Substitutions in a nanobody designed against a DUF1902 domain-containing protein

The target is a DUF1902 domain-containing protein from Gammaproteobacteria.

Target sequence: MKKTFNLDHPKIKVPRVVDSVKHEIRKFLKKERKKPLPSDTKYWGFDCRCGQSEEAAAVVELPLLMETIDDLVANNVMTIYVEITAKAVKVEDSPR

Starting nanobody, numbered sequentially along the chain: EVQLVESGGGTVQPGGSLRLSCEVSGTTGDIELMGWDRQAPGKQRELVATINSDGSTNYADSVKGRFAISRDKDKNTVYLEMNNLKPEDTAVYYCDVLTVNPERLKRTLSWGQGTQVTVSS

Predicted structure:
Amino acid sequence: MKKTFNLDHPKIKVPRVVDSVKHEIRKFLKKERKKPLPSDTKYWGFDCRCGQSEEAAAVVELPLLMETIDDLVANNVMTIYVEITAKAVKVEDSPR
Amino acid sequence: EVQLVESGGGTVQPGGSLRLSCEVSGTTGDIELMGWDRQAPGKQRELVATINSDGSTNYADSVKGRFAISRDKDKNTVYLEMNNLKPEDTAVYYCDVLTVNPERLKRTLSWGQGTQVTVSS
């Protein structure tokens, strides 16, 4: 996923738009996790970037993604770029 | 908190069979995946088999057709049936579990102490 979300909707309030953004992210992750694994792959992992634009986006750990979005909204950011890239996690690269 | 207890290892002759079991307890989230890795002396740990929450399985090429992973529907127990064992299957076998929180964002991989499988004449 490489997507810019516009939170400024003419008919929908920002908290509802943010909930829709989070739902779309969860739906994407669910689909990606179900993709067939290569034979040398333990599971699908994810690299994330998030910010007010693609250029301003910073690396963020997936568990912190939703909190990062909430922080941007709290700072009156009205466009949010989210980048989520699937990666094969192999057994030798798995943390303990 | 999470505990994984492997059993069923041992010594067998080439062509023999073993059934490994792993009982998982203390999990605080949903189980996304369970599986088995192995490590032979002087070698890197390698994937053996996985089973995900919908029952789909994945196998390393070296064990396809000989090994079968399964899960007990009523327990957090995963099994590895190993048939037609070969000397190159000699390793410590580790059970693991990948759990995910209800928001499906935080994932934790846990593994046990391992069980020895030795295939020798």

All structures and changes in binding described here come from computation, not from experiment.

Step 1. The starting design, the first template, receives N58L/Y59F/R104K. In CDR2, Asn58 lies against target Leu37 and hydrogen-bonds to the Pro38 backbone, while Tyr59 grazes target Ser39; Arg104 in CDR3 has no lasting partner. The combination is predicted to be deleterious. No reliable binding mode emerges, so the cause is uncertain, although leucine cannot make asparagine's side-chain hydrogen bond.

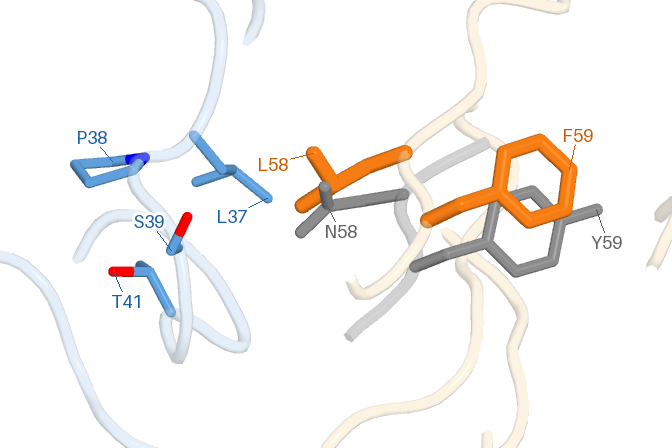
N58L/Y59F near target Leu37, Pro38 and Ser39, with old side chains gray, new ones orange and target residues blue. Dashes in these pictures mark polar contacts in a single prediction; a bond that most other predictions lack is treated as absent in the text.

Step 2. T50R/Y59R/D96E alters Thr50, which brushes target Leu37 and Lys42, together with Tyr59 and Asp96, the latter salt-bridged to Lys42. The set is predicted to be neutral and is not kept. Arg50 meets Leu37 and hydrogen-bonds to the Lys42 backbone but brings like charges together, while Arg59 and Glu96 find no steady partners. Gains and losses may cancel.

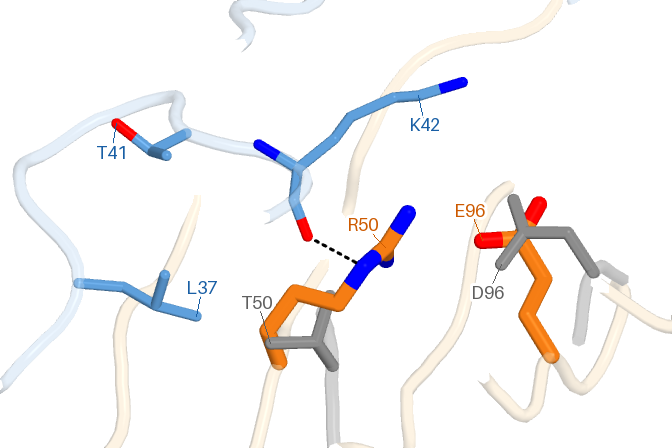
T50R/D96E beside target Leu37, Thr41 and Lys42.

Step 3. E103W replaces a CDR3 glutamate that scarcely reaches target Arg26. The substitution is expected to enhance affinity, and this variant becomes the template. Trp103 rests against Arg26 and hydrogen-bonds to it through its own backbone; the broad indole probably suits arginine's flat guanidinium group. Binder Glu32 also gains a salt bridge to target Arg33.

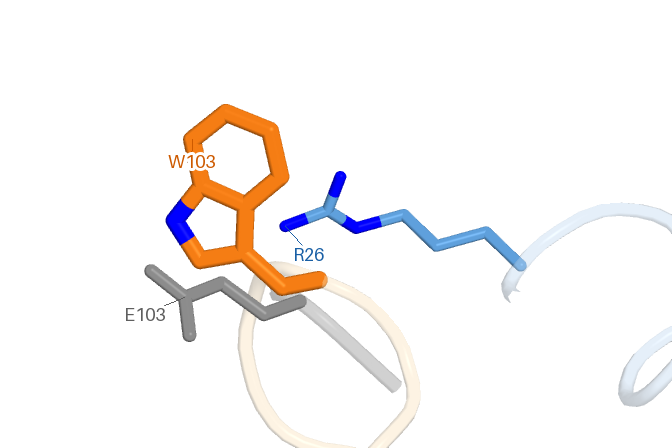
E103W beside target Arg26.

Step 4. E32D/L109Y shortens the CDR1 glutamate paired with target Arg33 and enlarges a CDR3 leucine that skims target Tyr43 and Ser94. The pair is predicted to destabilize the complex. Tyr109 spreads across target Lys42, Ser94 and Pro95, but Asp32 loses the salt bridge, which may outweigh the added contact.

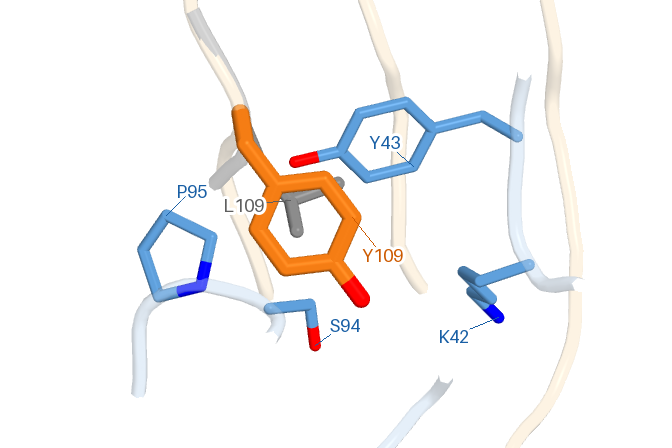
L109Y among target Lys42, Tyr43, Ser94 and Pro95.

Step 5. Y59L/L98W changes Tyr59, at the edge of target Ser39, and Leu98, which sits against target Tyr43. Reduced affinity is expected. Leu59 remains peripheral and Trp98 extends to target Pro95, but binder Asp37, Thr50 and Val100 lose contacts, suggesting that the larger ring displaces neighbouring parts of the interface.

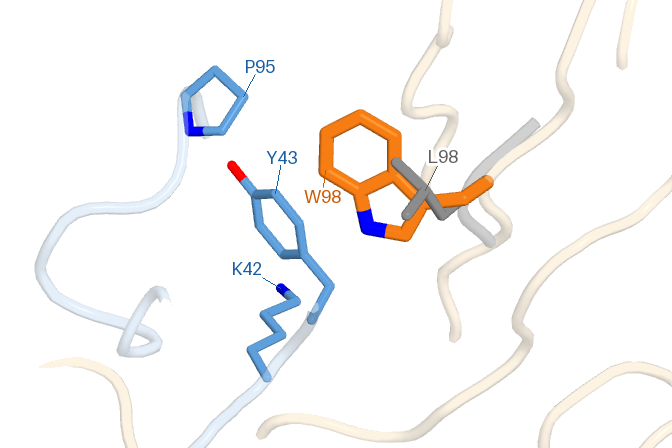
L98W with target Lys42, Tyr43 and Pro95.

Step 6. T50N/L105V involves Thr50, now against target Lys42, and Leu105, which occupies a hydrophobic patch formed by target Leu29, Leu62 and Met66. These substitutions are predicted to be deleterious. Asn50 hydrogen-bonds to Lys42, but the shorter Val105 no longer reaches Met66 and may underfill the patch.

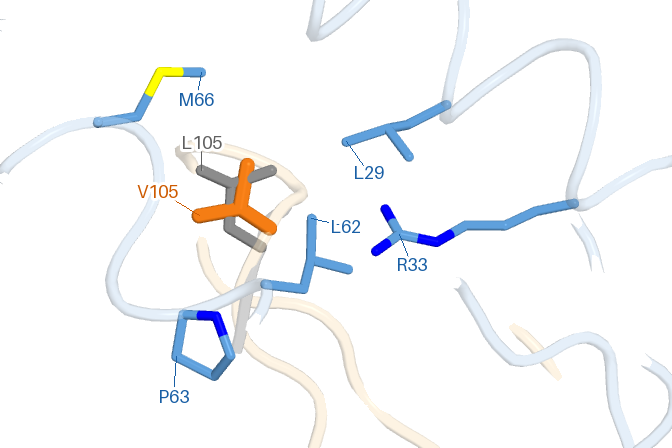
L105V facing target Leu29, Leu62 and Met66.

Step 7. S53D places a carboxylate where a CDR2 serine lightly contacts target Lys34. Affinity is expected to stay about the same, and the template is unchanged. Asp53 remains at the margin of Lys34 without a salt bridge, so its charge apparently contributes little.

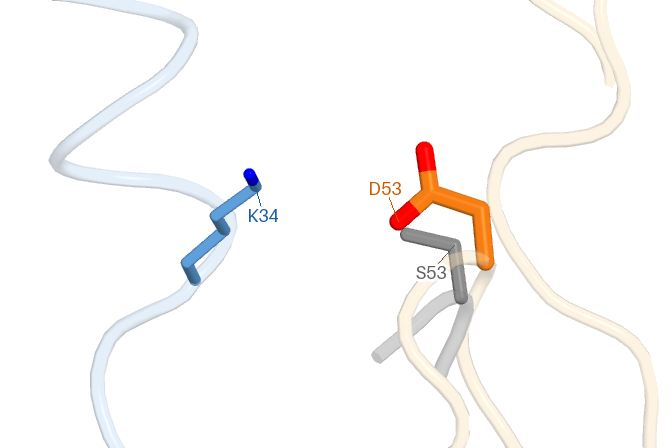
S53D near target Lys34.

Step 8. E32D alone removes one methylene from the glutamate that lies along target Arg33 and pairs with its charge. This is predicted to destabilize the complex. The variant cannot be placed with confidence, but the result agrees with step 4 in suggesting that aspartate is too short here.

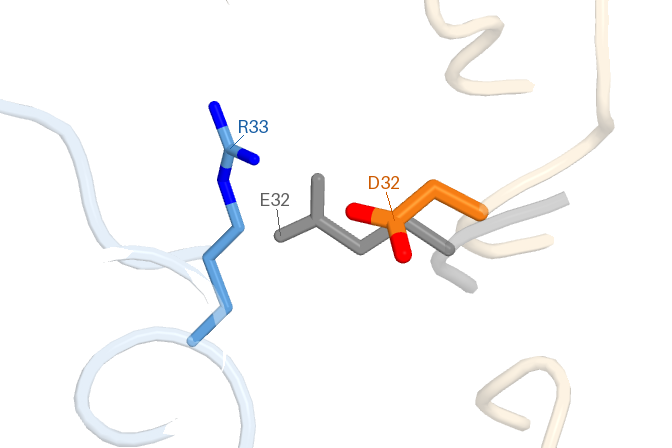
E32D beside target Arg33.

Step 9. T50S/D96F/L105T changes both Thr50 and Asp96, which engage target Lys42, as well as Leu105 in the hydrophobic patch. The set is expected to reduce affinity greatly. No dependable model of the complex results. Removing a complementary charge and putting a small polar residue against a nonpolar surface are both plausible causes.

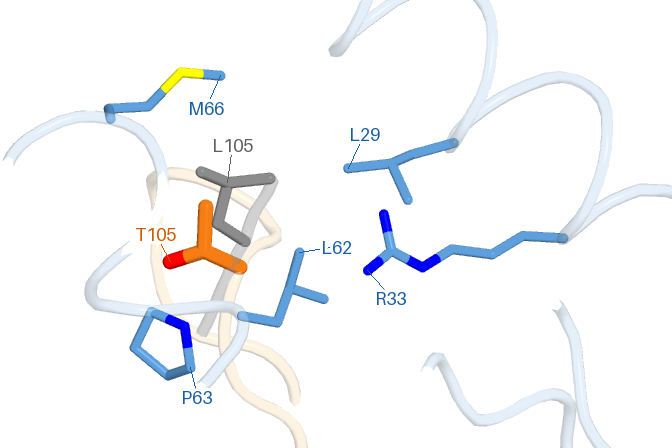
L105T facing target Leu29, Leu62 and Met66.

Step 10. N58F replaces the asparagine that touches target Leu37 and, in this template, hydrogen-bonds to the backbone of Pro38 and Thr41. The substitution is predicted to be deleterious. Phe58 loses those bonds and only grazes Leu37. As with leucine in step 1, a nonpolar side chain seems ill suited to this loop's exposed backbone.

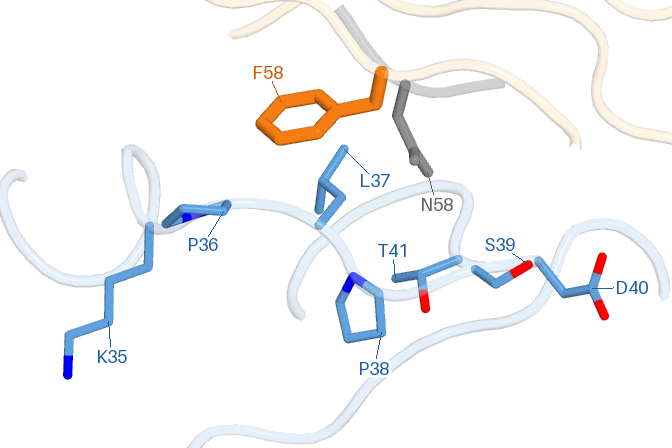
N58F along the target loop containing Leu37, Pro38 and Thr41.

Step 11. D54V/L109Y alters Asp54, which just reaches target Lys34, and Leu109, loosely associated with target Tyr43 and Ser94. The pair is predicted to stabilize the complex markedly and supplies the new template. Val54 lies against Lys34, presumably along its aliphatic stem, and binder Asn52 gains a hydrogen bond to that lysine's backbone. Tyr109 covers target Lys42 and Pro95. Neither substitution is isolated, but the result suggests that E32D was the liability in step 4.

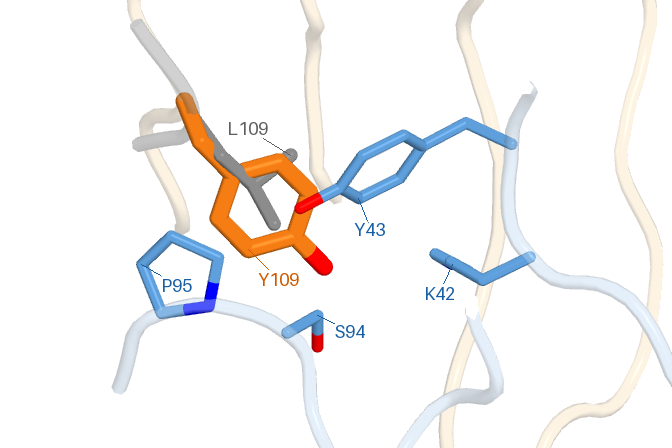
L109Y among target Lys42, Tyr43, Ser94 and Pro95.

Step 12. S53K/R107K/Y109F changes Ser53 near target Lys34, the newly introduced Tyr109, and Arg107, which contacts target Tyr43 and Phe46 and hydrogen-bonds to the Trp44 backbone. A large reduction in affinity is expected. The binding mode is unresolved; repulsion between Lys53 and target Lys34, or loss of arginine's contacts, could contribute.

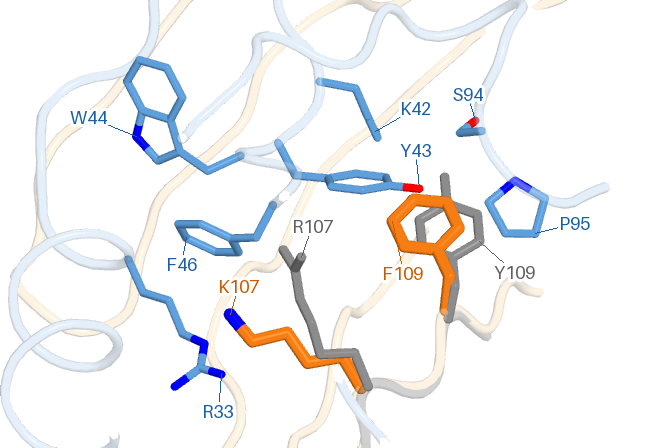
R107K/Y109F laid onto the template's pose, with target Lys42, Tyr43, Trp44, Phe46 and Pro95.

Step 13. S53D/R107Q revisits the serine beside target Lys34 and the arginine lying along the target's Tyr43–Phe46 strand. The combination is predicted to destabilize the complex. Asp53 now forms a salt bridge with Lys34, while Gln107 keeps the Trp44 and Phe46 contacts and hydrogen-bonds to target Arg33. Binder Glu32 switches from Arg33 to Lys34. These contacts do not readily explain the outcome.

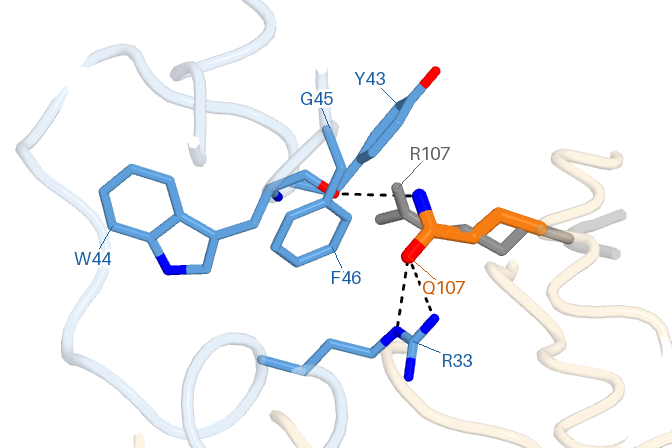
R107Q with target Arg33, Tyr43, Trp44 and Phe46.

Step 14. L33V/K106I/R107Q changes Leu33, which rests on target Tyr43, Lys106, which skims target Pro63, and again Arg107. The set is predicted to be beneficial and is carried forward as the template. Val33 shifts to target Leu37, Ile106 settles against Pro63, and Gln107 makes the same contacts as in step 13. Binder Glu32 again pairs with Lys34, to which Ser53 now hydrogen-bonds. Closer nonpolar contact may help, but no single substitution can be credited.

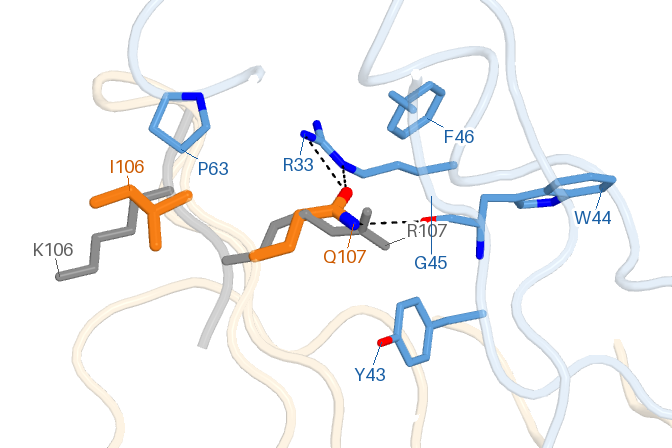
R107Q/K106I with target Arg33, Trp44, Phe46 and Pro63.

Step 15. L105I/Q107S replaces the leucine in the hydrophobic patch and the glutamine linking target Arg33, Trp44 and Phe46. The pair is expected to reduce affinity. Ile105 retains the patch and adds target Leu65, whereas Ser107 only brushes Arg33. Serine's short reach is the likelier cause, though binder Pro102 also loses its backbone hydrogen bond to target Arg26.

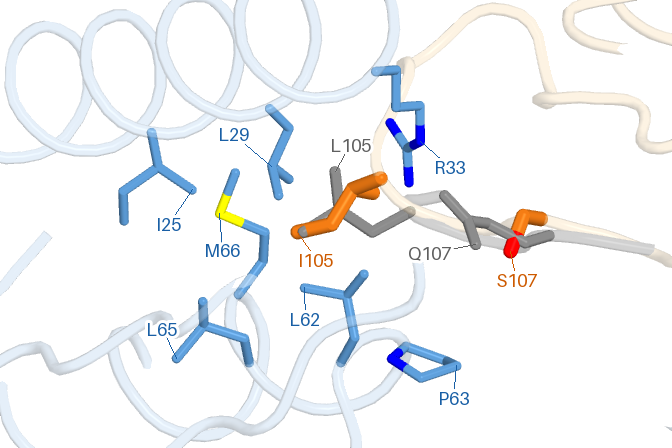
L105I/Q107S with target Leu29, Arg33, Leu62, Leu65 and Met66.

Step 16. E32W/T50D/Y109F alters Glu32, salt-bridged to target Lys34, Thr50, now marginal to target Lys42, and Tyr109, hydrogen-bonded to Lys42. The net effect is predicted to be deleterious. Trp32 contacts target Lys30, Arg33 and Lys34, Asp50 pairs with Lys42, and Phe109 keeps the ring contacts. These gains may not offset the lost Glu32 salt bridge and the lost hydrogen bonds of binder Tyr109 and Ser53.

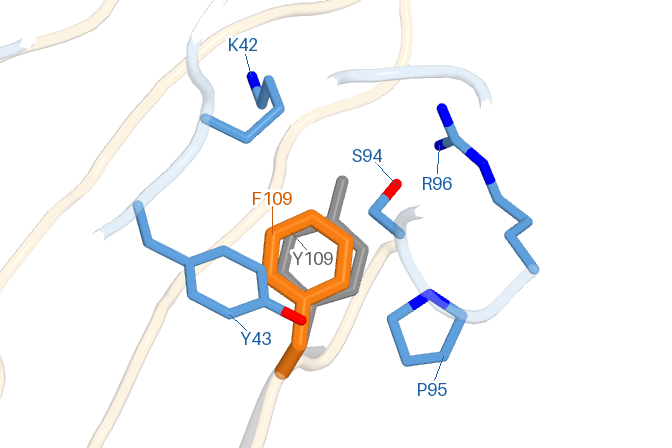
Y109F among target Lys42, Tyr43, Ser94 and Pro95.

The best design overall is the template from step 14, carrying L33V/D54V/E103W/K106I/R107Q/L109Y. Its interface is modelled with confidence, and it is predicted to bind far more strongly than the starting design.

Final sequence: EVQLVESGGGTVQPGGSLRLSCEVSGTTGDIEVMGWDRQAPGKQRELVATINSVGSTNYADSVKGRFAISRDKDKNTVYLEMNNLKPEDTAVYYCDVLTVNPWRLIQTYSWGQGTQVTVSS

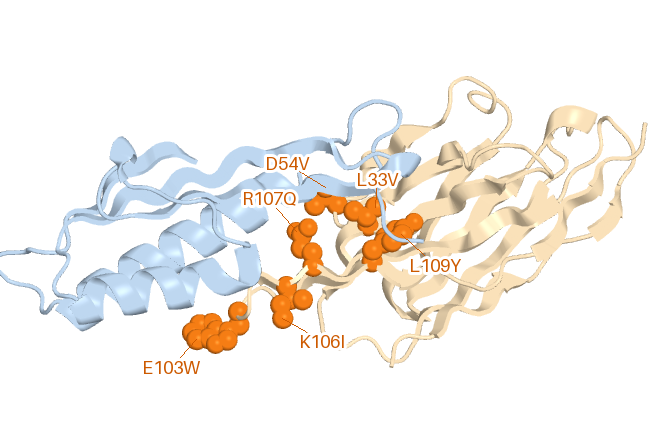
The final complex, with the target pale blue, the binder pale orange and side chains that differ from the start as orange spheres.

The predictions favor a binder that covers the target's basic side chains while keeping specific polar partners for them. The clearest single-substitution evidence supports tryptophan at binder position 103 against target Arg26, glutamate at 32 reaching Arg33 or Lys34, and asparagine at 58 bonding to the backbone around Pro38. Combined substitutions, less conclusively, favor leucine at 105 in the Leu29/Leu62/Met66 patch, nonpolar residues at 54 and 106 against Lys34 and Pro63, and tyrosine at 109 across Lys42 and Pro95. Position 107 appears to need a long hydrogen-bonding side chain, glutamine or arginine, at the Trp44 backbone, and binder Asp37 and Asp96 balance the charge of target Lys42.

The predictions disfavor shortening Glu32 and making position 58 hydrophobic, and probably also shrinking 105 or 107 and adding bulk at 98. A new salt bridge, as in steps 13 and 16, does not by itself ensure higher predicted affinity.